The target is a DUF424 family protein from a Candidatus Woesearchaeota archaeon: MIYVKLHQSEHSEILAVCDEELIGKTFTEEDKEIKVSKEFFQGELLSEEDTIKILKDCTNANIIGKKAINCALDAAIISKENIFSCGGIVHAQYYSLK

The starting design is a helical minibinder of 63 residues: EKKYNIKNKEDFEKVFKEMVEELKDKSEKGRKLAEAFELAKEVGTQNPKIGYKIMRALYLKVN

Co-folded model of the target and the binder:
């Protein structure tokens, strides 16, 4: 299952999407880190199928974890060249500019 | 236009504030992008160099 949380402002929004098992963990590699903070990422638990659907319609997203990244790839909002890794964990950022 | 040398979180935060303020005044797309950056600021500060690269690439596309 995948955590999905919507953050909204006056004119914008962003989805925080991560693999369920990564929530609250910190991964480090040299001087880089990924903190999967509960405040930013711990939203609703969705299936991979439902996660793909919501990602297809999003305008901006931050995505962490192999399952979540595969969902974003299937939703066609990111490409492999947009994927970074840190401490064995993959992540990507999507900004649609719409 | 100018590239910044980002060595640490403090460098990122200075540039972040400047770029966000500039984007908000540029256009509707710039304002939306700036607000999205603000919503996800914590993610950028974790990896300042990667955060800056992404912000700069998107800033150039909006302008």
């Amino acid at each position: 299952m995948i955590y999905v949380k919507l953050h909204q402002s006056e004119h914008s929004e962003i989805l925080a999407v991560c693999d369920e098992e990564l929530i609250g963990k910190t991964f480090t590699e040299e001087d880089k880190e990924i903190k999967v903070s509960k405040e930013f990422f711990q939203g609703e638990l969705l299936s991979e199928e439902d996660t793909i659907k919501i990602l297809k319609d999003c305008t901006n997203a931050n995505i962490i974890g192999k399952k979540a990244i595969n969902c974003a790839l299937d939703a066609a909002i990111i490409s492999k060249e947009n994927i970074f890794s840190c401490g064995g964990i993959v992540h990507a950022q999507y900004y649609s500019l719409k | 236009e100018k590239k910044y040398n980002i060595k640490n979180k403090e460098d990122f935060e200075k540039v972040f504030k400047e770029m966000v303020e500039e984007l908000k005044d540029k256009s509707e797309k710039g304002r939306k992008l700036a607000e999205a950056f603000e919503l996800a600021k914590e993610v950028g500060t974790q990896n300042p160099k990667i955060g800056y690269k992404i912000m700069r690439a998107l800033y150039l596309k909006v302008n």

The site consists largely of target strands and loops. Binder helix 2 lies against the target segment from His7 to Ile14 and reaches target Phe40 and the strand around Glu33, while helix 3 covers target Phe84, Tyr95 and Leu97. Every structure and binding outcome here comes from computation rather than experiment.

## Step 1: Around the binder loop

Introduced into the starting binder, G44L, N47Q and I50L are a large predicted improvement for binding. Binder Asn47 hydrogen-bonds to the backbone of target Glu33, whereas the longer Gln47 bonds to target His91 and rests against Lys32. Binder Leu50 keeps the contact with target Phe84, and Leu44 only grazes target Gln93 and Tyr95, though replacing glycine may steady the helix. No edit can be credited alone, and all three are carried forward.

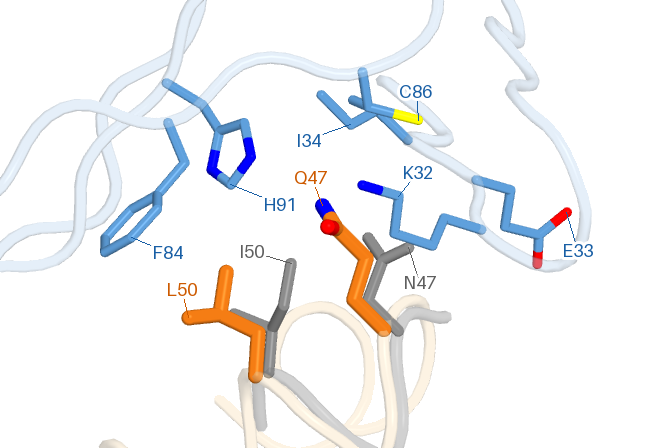
N47Q and I50L near target Lys32, Phe84 and His91, with old side chains gray, new ones orange and target residues blue. Each close-up shows one of several predicted models, with close polar atoms joined by dashes; a bond that most other predictions lack is treated as absent in the text.

## Step 2: The end of helix 2

With A40L, E42D and Q46Y, the binder is predicted to grip far worse than the best design so far. No reliable bound structure emerges. Beforehand, binder Glu42 hydrogen-bonds to target Ser37, and binder Gln46 to the backbone of target Glu33 and Lys35. Disturbing these bonds or crowding the site may be responsible. The edits are dropped.

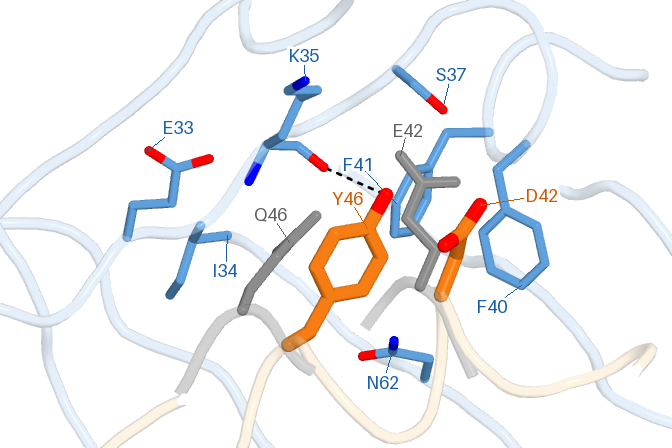
Q46Y and E42D beside target Glu33, Lys35 and Ser37.

## Step 3: Positions 35, 36 and 58

When E35W, A36V and L58N are applied, predicted contact with the target weakens greatly. Binder Glu35 hydrogen-bonds to target Ser9, His11 and the loop backbone; tryptophan, lacking acceptor oxygens, merely leans on His11. Binder Val36 adds target Asn60, but polar Asn58 loses target Leu97. The losses probably outweigh the gain, and the step 1 design stays.

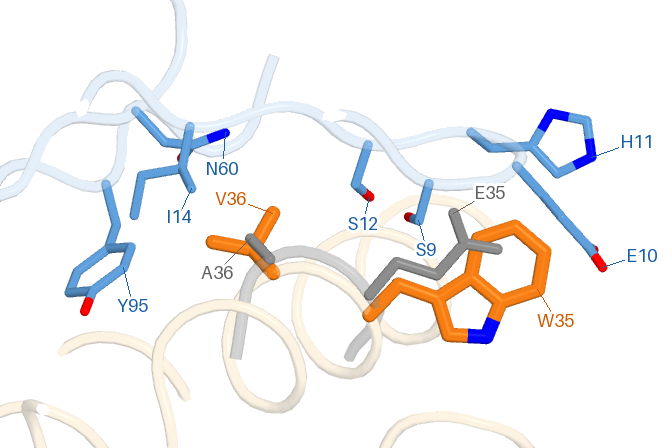
E35W and A36V with target Ser9, His11, Asn60 and Tyr95.

## Step 4: Positions 39, 42 and 62

Together, L39M, E42Q and V62F are a predicted setback for binding and are discarded. Binder Met39 keeps leucine's neighbours and adds target Ser12, and binder Phe62 settles against target Leu97. Binder Gln42, however, gives up the hydrogen bond to target Ser37. Added packing need not make a better interface.

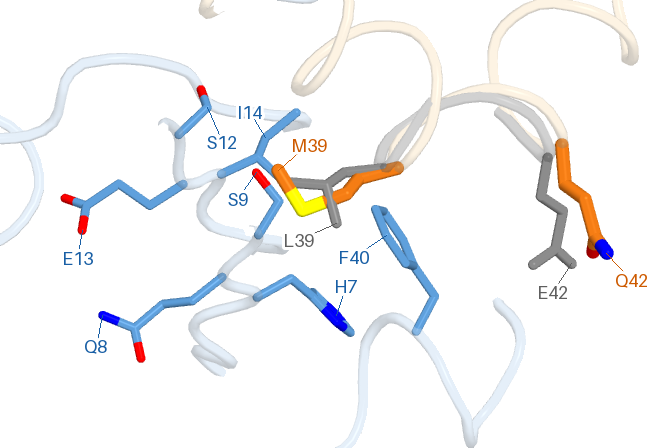
L39M and E42Q with target His7, Ser12, Ile14 and Phe40.

## Step 5: Positions 32, 50 and 56

With K32R, L50V and R56V, the modelled grip is far worse, so none is kept. Binder Arg32 retains lysine's contacts and reaches target Lys98, binder Val50 still meets target Phe84, and position 56 stays off the interface. The contacts do not explain this loss.

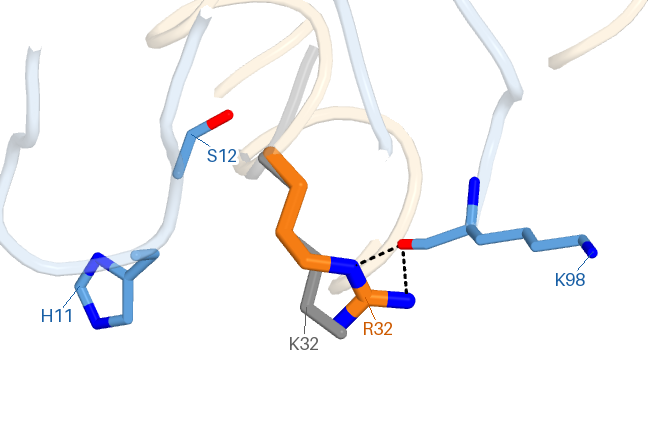
K32R beside target His11, Ser12 and Lys98.

## Step 6: Facing target Leu97

When L33Q, L58M and K61F are applied, binding is expected to weaken sharply. Binder Met58 and Phe61 keep their predecessors' partners, but Gln33 loses the contact that leucine makes with target Leu97. A polar amide may suit this nonpolar patch poorly. The set is rejected.

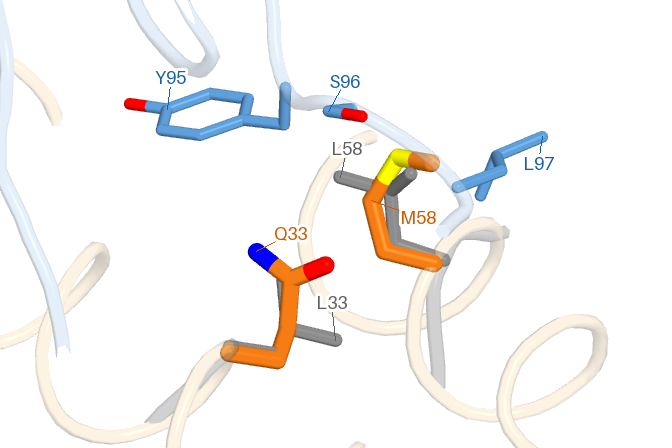
L58M and L33Q against target Tyr95, Ser96 and Leu97.

## Step 7: Facing the target His11 loop

Introduced into the best design so far, K32N, E35M and L39A are a large predicted setback and are dropped. The variant cannot be placed on the target with confidence. Methionine cannot reproduce the hydrogen bonds of binder Glu35, and alanine is probably too short to replace binder Leu39 against target His7 and Ile14.

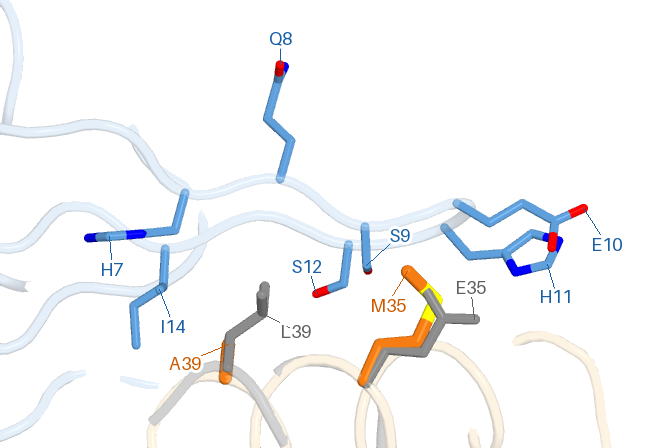
L39A and E35M, laid onto the earlier design's pose, near target His7, Ser9, His11 and Ile14.

## Step 8: Positions 9, 35 and 39

With K9G, E35M and L39F, the binder is predicted to hold far worse, again without a dependable bound arrangement. Glycine removes the side chain through which binder Lys9 forms a salt bridge with target Glu33. The carboxylate at binder position 35 also goes, and a rigid ring may fit position 39 badly. Nothing is carried forward.

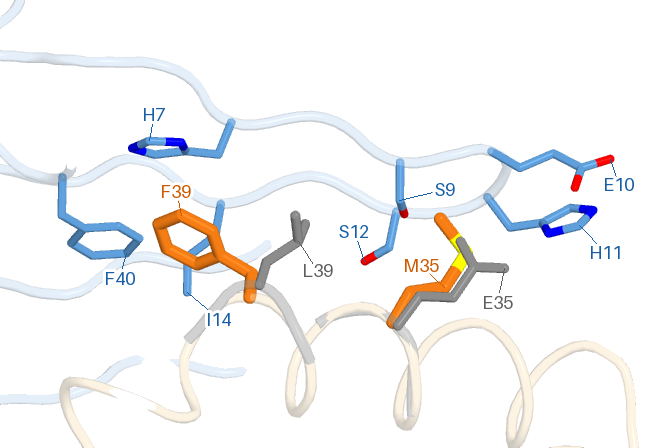
L39F and E35M, superimposed on the earlier design's pose, near target Ser9, His11, Ile14 and Phe40.

## Step 9: The start of helix 2

When K32R, L33K and E35A are applied, computed binding falls steeply. Binder Arg32 and Ala35 still touch target His11, but both positions lose their hydrogen bonds to its loop. Binder Lys33 trades packing against target Leu97 for a bond to the backbone of target Ser96, apparently too little compensation. The edits are set aside.

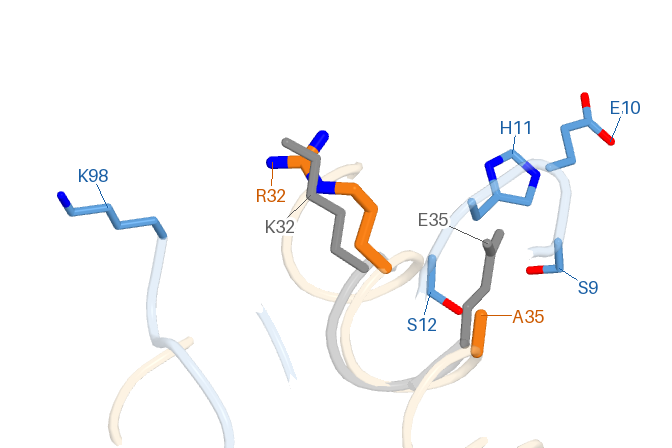
E35A and K32R with target Ser9, His11, Ser12 and Lys98.

## Step 10: Positions 35, 39 and 58

As a group, E35D, L39M and L58A are a setback for predicted binding and are not kept. Binder Asp35 preserves the bonds to target Ser9 and His11, though not to the Ser12 backbone, and binder Met39 packs as in step 4. Binder Ala58 scarcely reaches target Tyr95 and Leu97, so lost nonpolar cover is a plausible cost.

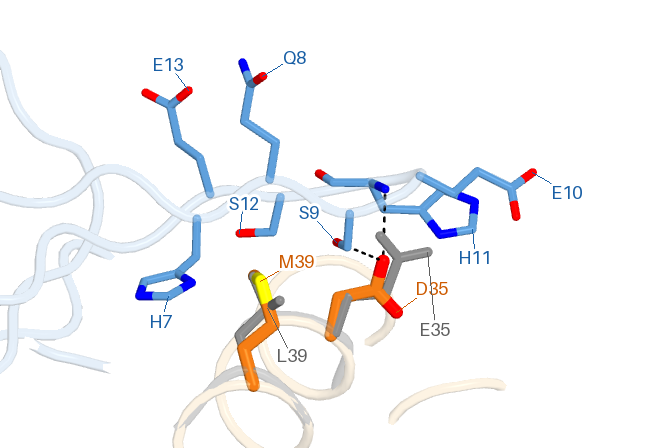
L39M and E35D along the target segment from His7 to Glu13.

## Step 11: Positions 39, 40 and 47

With L39I, A40D and Q47N, the binder is expected to grip worse. Binder Ile39 exchanges target Gln8 for Phe40, and binder Asn47 loses the bond to target His91. Where alanine makes only glancing contact, binder Asp40 hydrogen-bonds to target Asn62 and Tyr95, but burying a charge beside target Ile14 may cost more than these bonds repay. The step 1 design stands.

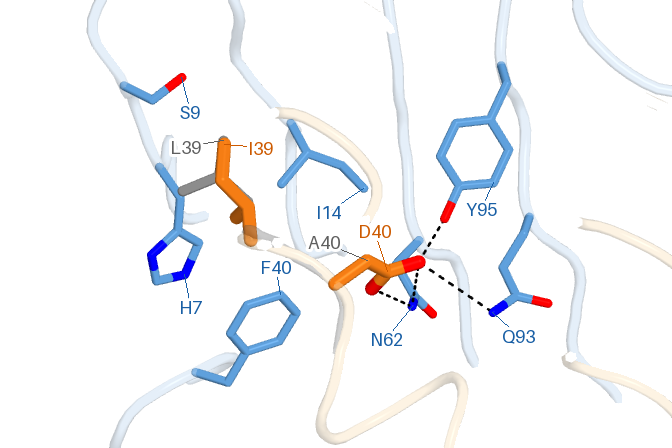
L39I and A40D among target Ile14, Phe40, Asn62 and Tyr95.

## Step 12: Positions 9, 33 and 61

When K9R, L33M and K61N are applied, modelled contact weakens, and the set is discarded. Binder Arg9 keeps the salt bridge to target Glu33, and binder Met33 touches target Tyr95 as well as Leu97. The short Asn61 largely withdraws from target Leu97, suggesting that the hydrocarbon stem of binder Lys61 provides useful packing.

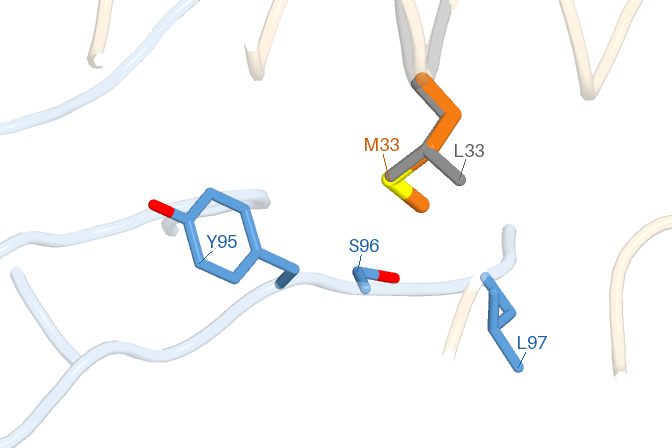
L33M next to target Tyr95, Ser96 and Leu97.

## Step 13: Positions 9, 39 and 50

Introduced together, K9M, L39T and L50M are a major predicted setback, yielding no trustworthy complex. Binder Met9 has no charge to pair with target Glu33, binder Thr39 is smaller and more polar than leucine, and binder Met50 changes the shape offered to target Phe84. Any of these could contribute, and all are dropped.

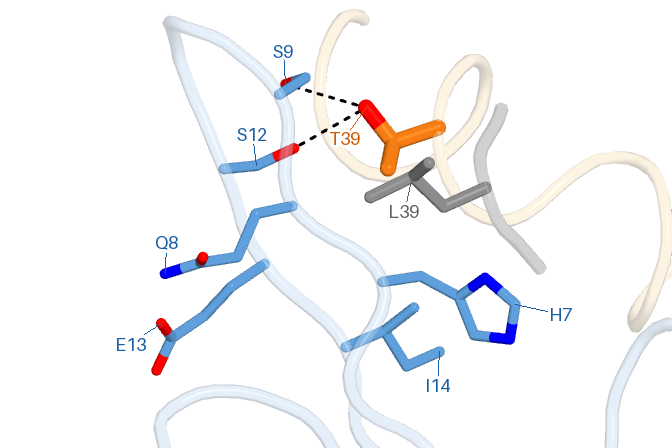
L39T with target His7, Gln8, Ser9 and Ile14.

## Step 14: Positions 32, 35 and 39

With K32R, E35D and L39I, the predicted grip is about the same. Binder Arg32 keeps lysine's contacts, Asp35 still bonds to target Ser9 and the His11 backbone, and binder Ile39 covers most of leucine's patch. Preserving each side chain's chemical character seems sufficient here. With no gain, the step 1 design remains the best design so far.

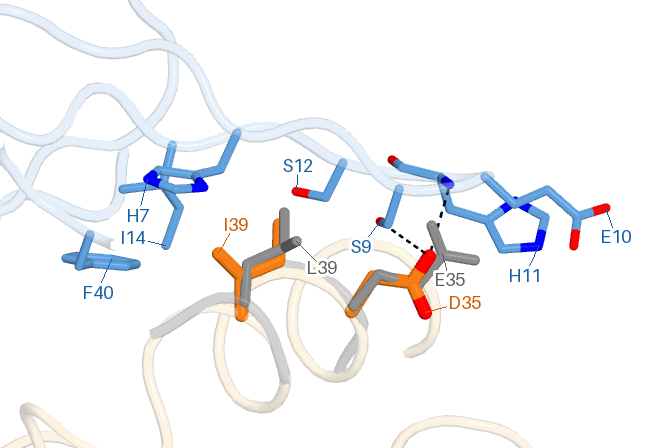
L39I and E35D near target Ser9, His11, Ile14 and Phe40.

## Step 15: Positions 15, 40 and 59

When V15A, A40M and Y59F are applied, contact with the target is predicted to strengthen. Binder Ala40 only brushes its surroundings, whereas Met40 nestles against target Ile14, Phe40, Asn62 and Gln93. A flexible, uncharged chain plausibly fills the space without the burial cost of aspartate. Binder positions 15 and 59 make no steady target contact, so Met40 is the likeliest contributor, although it is not tested alone. All three edits are carried forward.

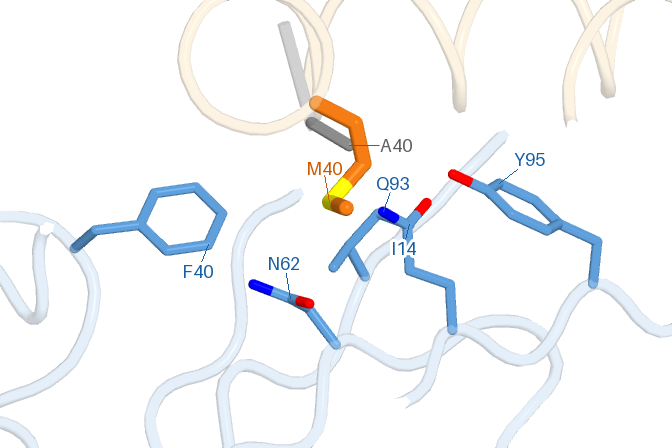
A40M among target Ile14, Phe40, Asn62, Gln93 and Tyr95.

## Step 16: Positions 19, 57 and 63

Introduced into this new binder, M19I, A57S and N63Q are a neutral change for predicted binding. None of these positions steadily touches the target before or after, which fits the outcome, although binder Leu39 loses its contact with target His7. The step 15 design is retained.

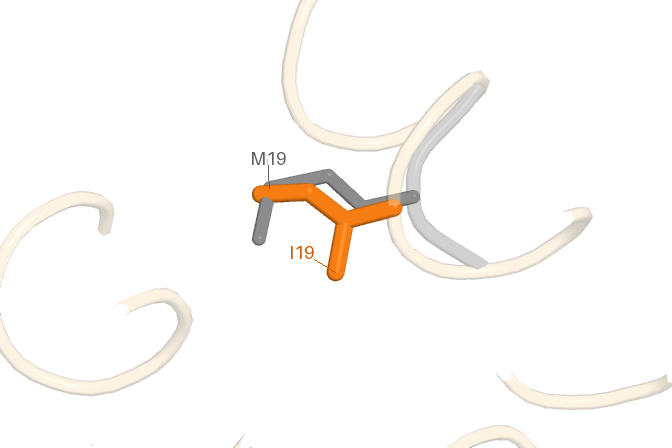
M19I, with no target residue close enough to be drawn.

## Step 17: Positions 36, 46 and 50

With A36M, Q46L and L50M, the computed grip is far worse, and no convincing bound structure is found. Binder Ala36 sits against target Tyr95, where methionine may be too large. Binder Leu46 lacks glutamine's amide beside target Glu33 and Lys35, and binder Met50 again alters the partner of target Phe84. The causes cannot be separated, and the edits are rejected.

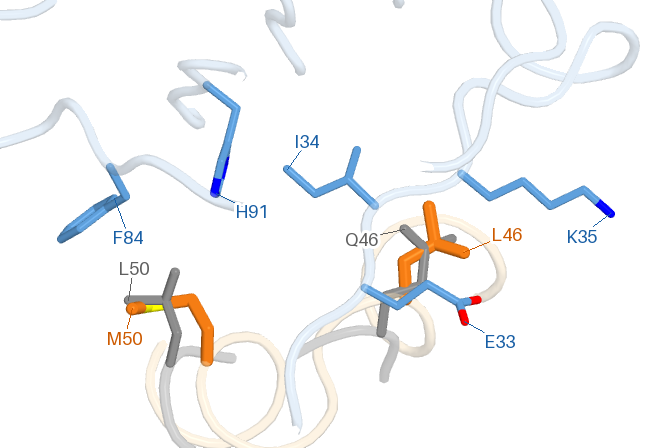
Q46L and L50M with target Glu33, Lys35, Phe84 and His91.

## Step 18: Positions 5, 13 and 32

When N5E, E13D and K32R are applied, binding is expected to persist about unchanged, and the edits are not adopted. Binder positions 5 and 13 stay off the interface, while Arg32 adds packing and a hydrogen bond to the backbone of target Lys98 without evident benefit. Its apparent neutrality suggests that the loss in step 5 comes from L50V, R56V or both.

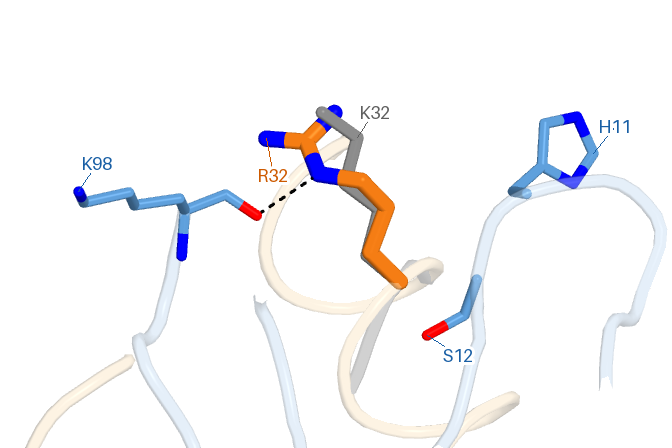
K32R with target His11, Ser12 and Lys98.

## What this target wants from a binder

The best design overall comes from step 15. It carries V15A, A40M, G44L, N47Q, I50L and Y59F and is predicted to bind far better than the start.

Its sequence is: EKKYNIKNKEDFEKAFKEMVEELKDKSEKGRKLAEAFELMKEVLTQQPKLGYKIMRALFLKVN

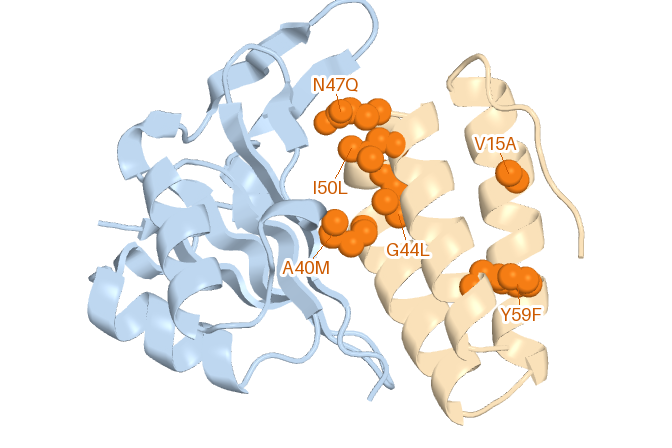
The whole final complex, with the target pale blue, the binder pale orange and side chains that differ from the start as orange spheres.

Because edits come in groups, preferences at single positions are inferences. On binder helix 2, the predictions favor a carboxylate at 35 to hydrogen-bond with the target's Ser9 to Ser12 loop, leucine or isoleucine at 39, and methionine at 40 against target Ile14 and Phe40. Lysine or arginine serves at binder position 32.

They also favor nonpolar cover for target Tyr95 and Leu97, supplied by binder Leu33, Ala36, Phe37, Ile54, Leu58 and the stem of Lys61, with binder Leu50 on target Phe84. Polar contacts complete the interface: binder Lys9 pairs with target Glu33, binder Gln46 bonds to that strand's backbone, and binder Gln47 reaches target His91.

The predictions argue against removing the acid at binder position 35, placing small or aromatic residues at 39, burying a charge at 40, replacing the amide at 46, or putting polar or short side chains at 33 and 58.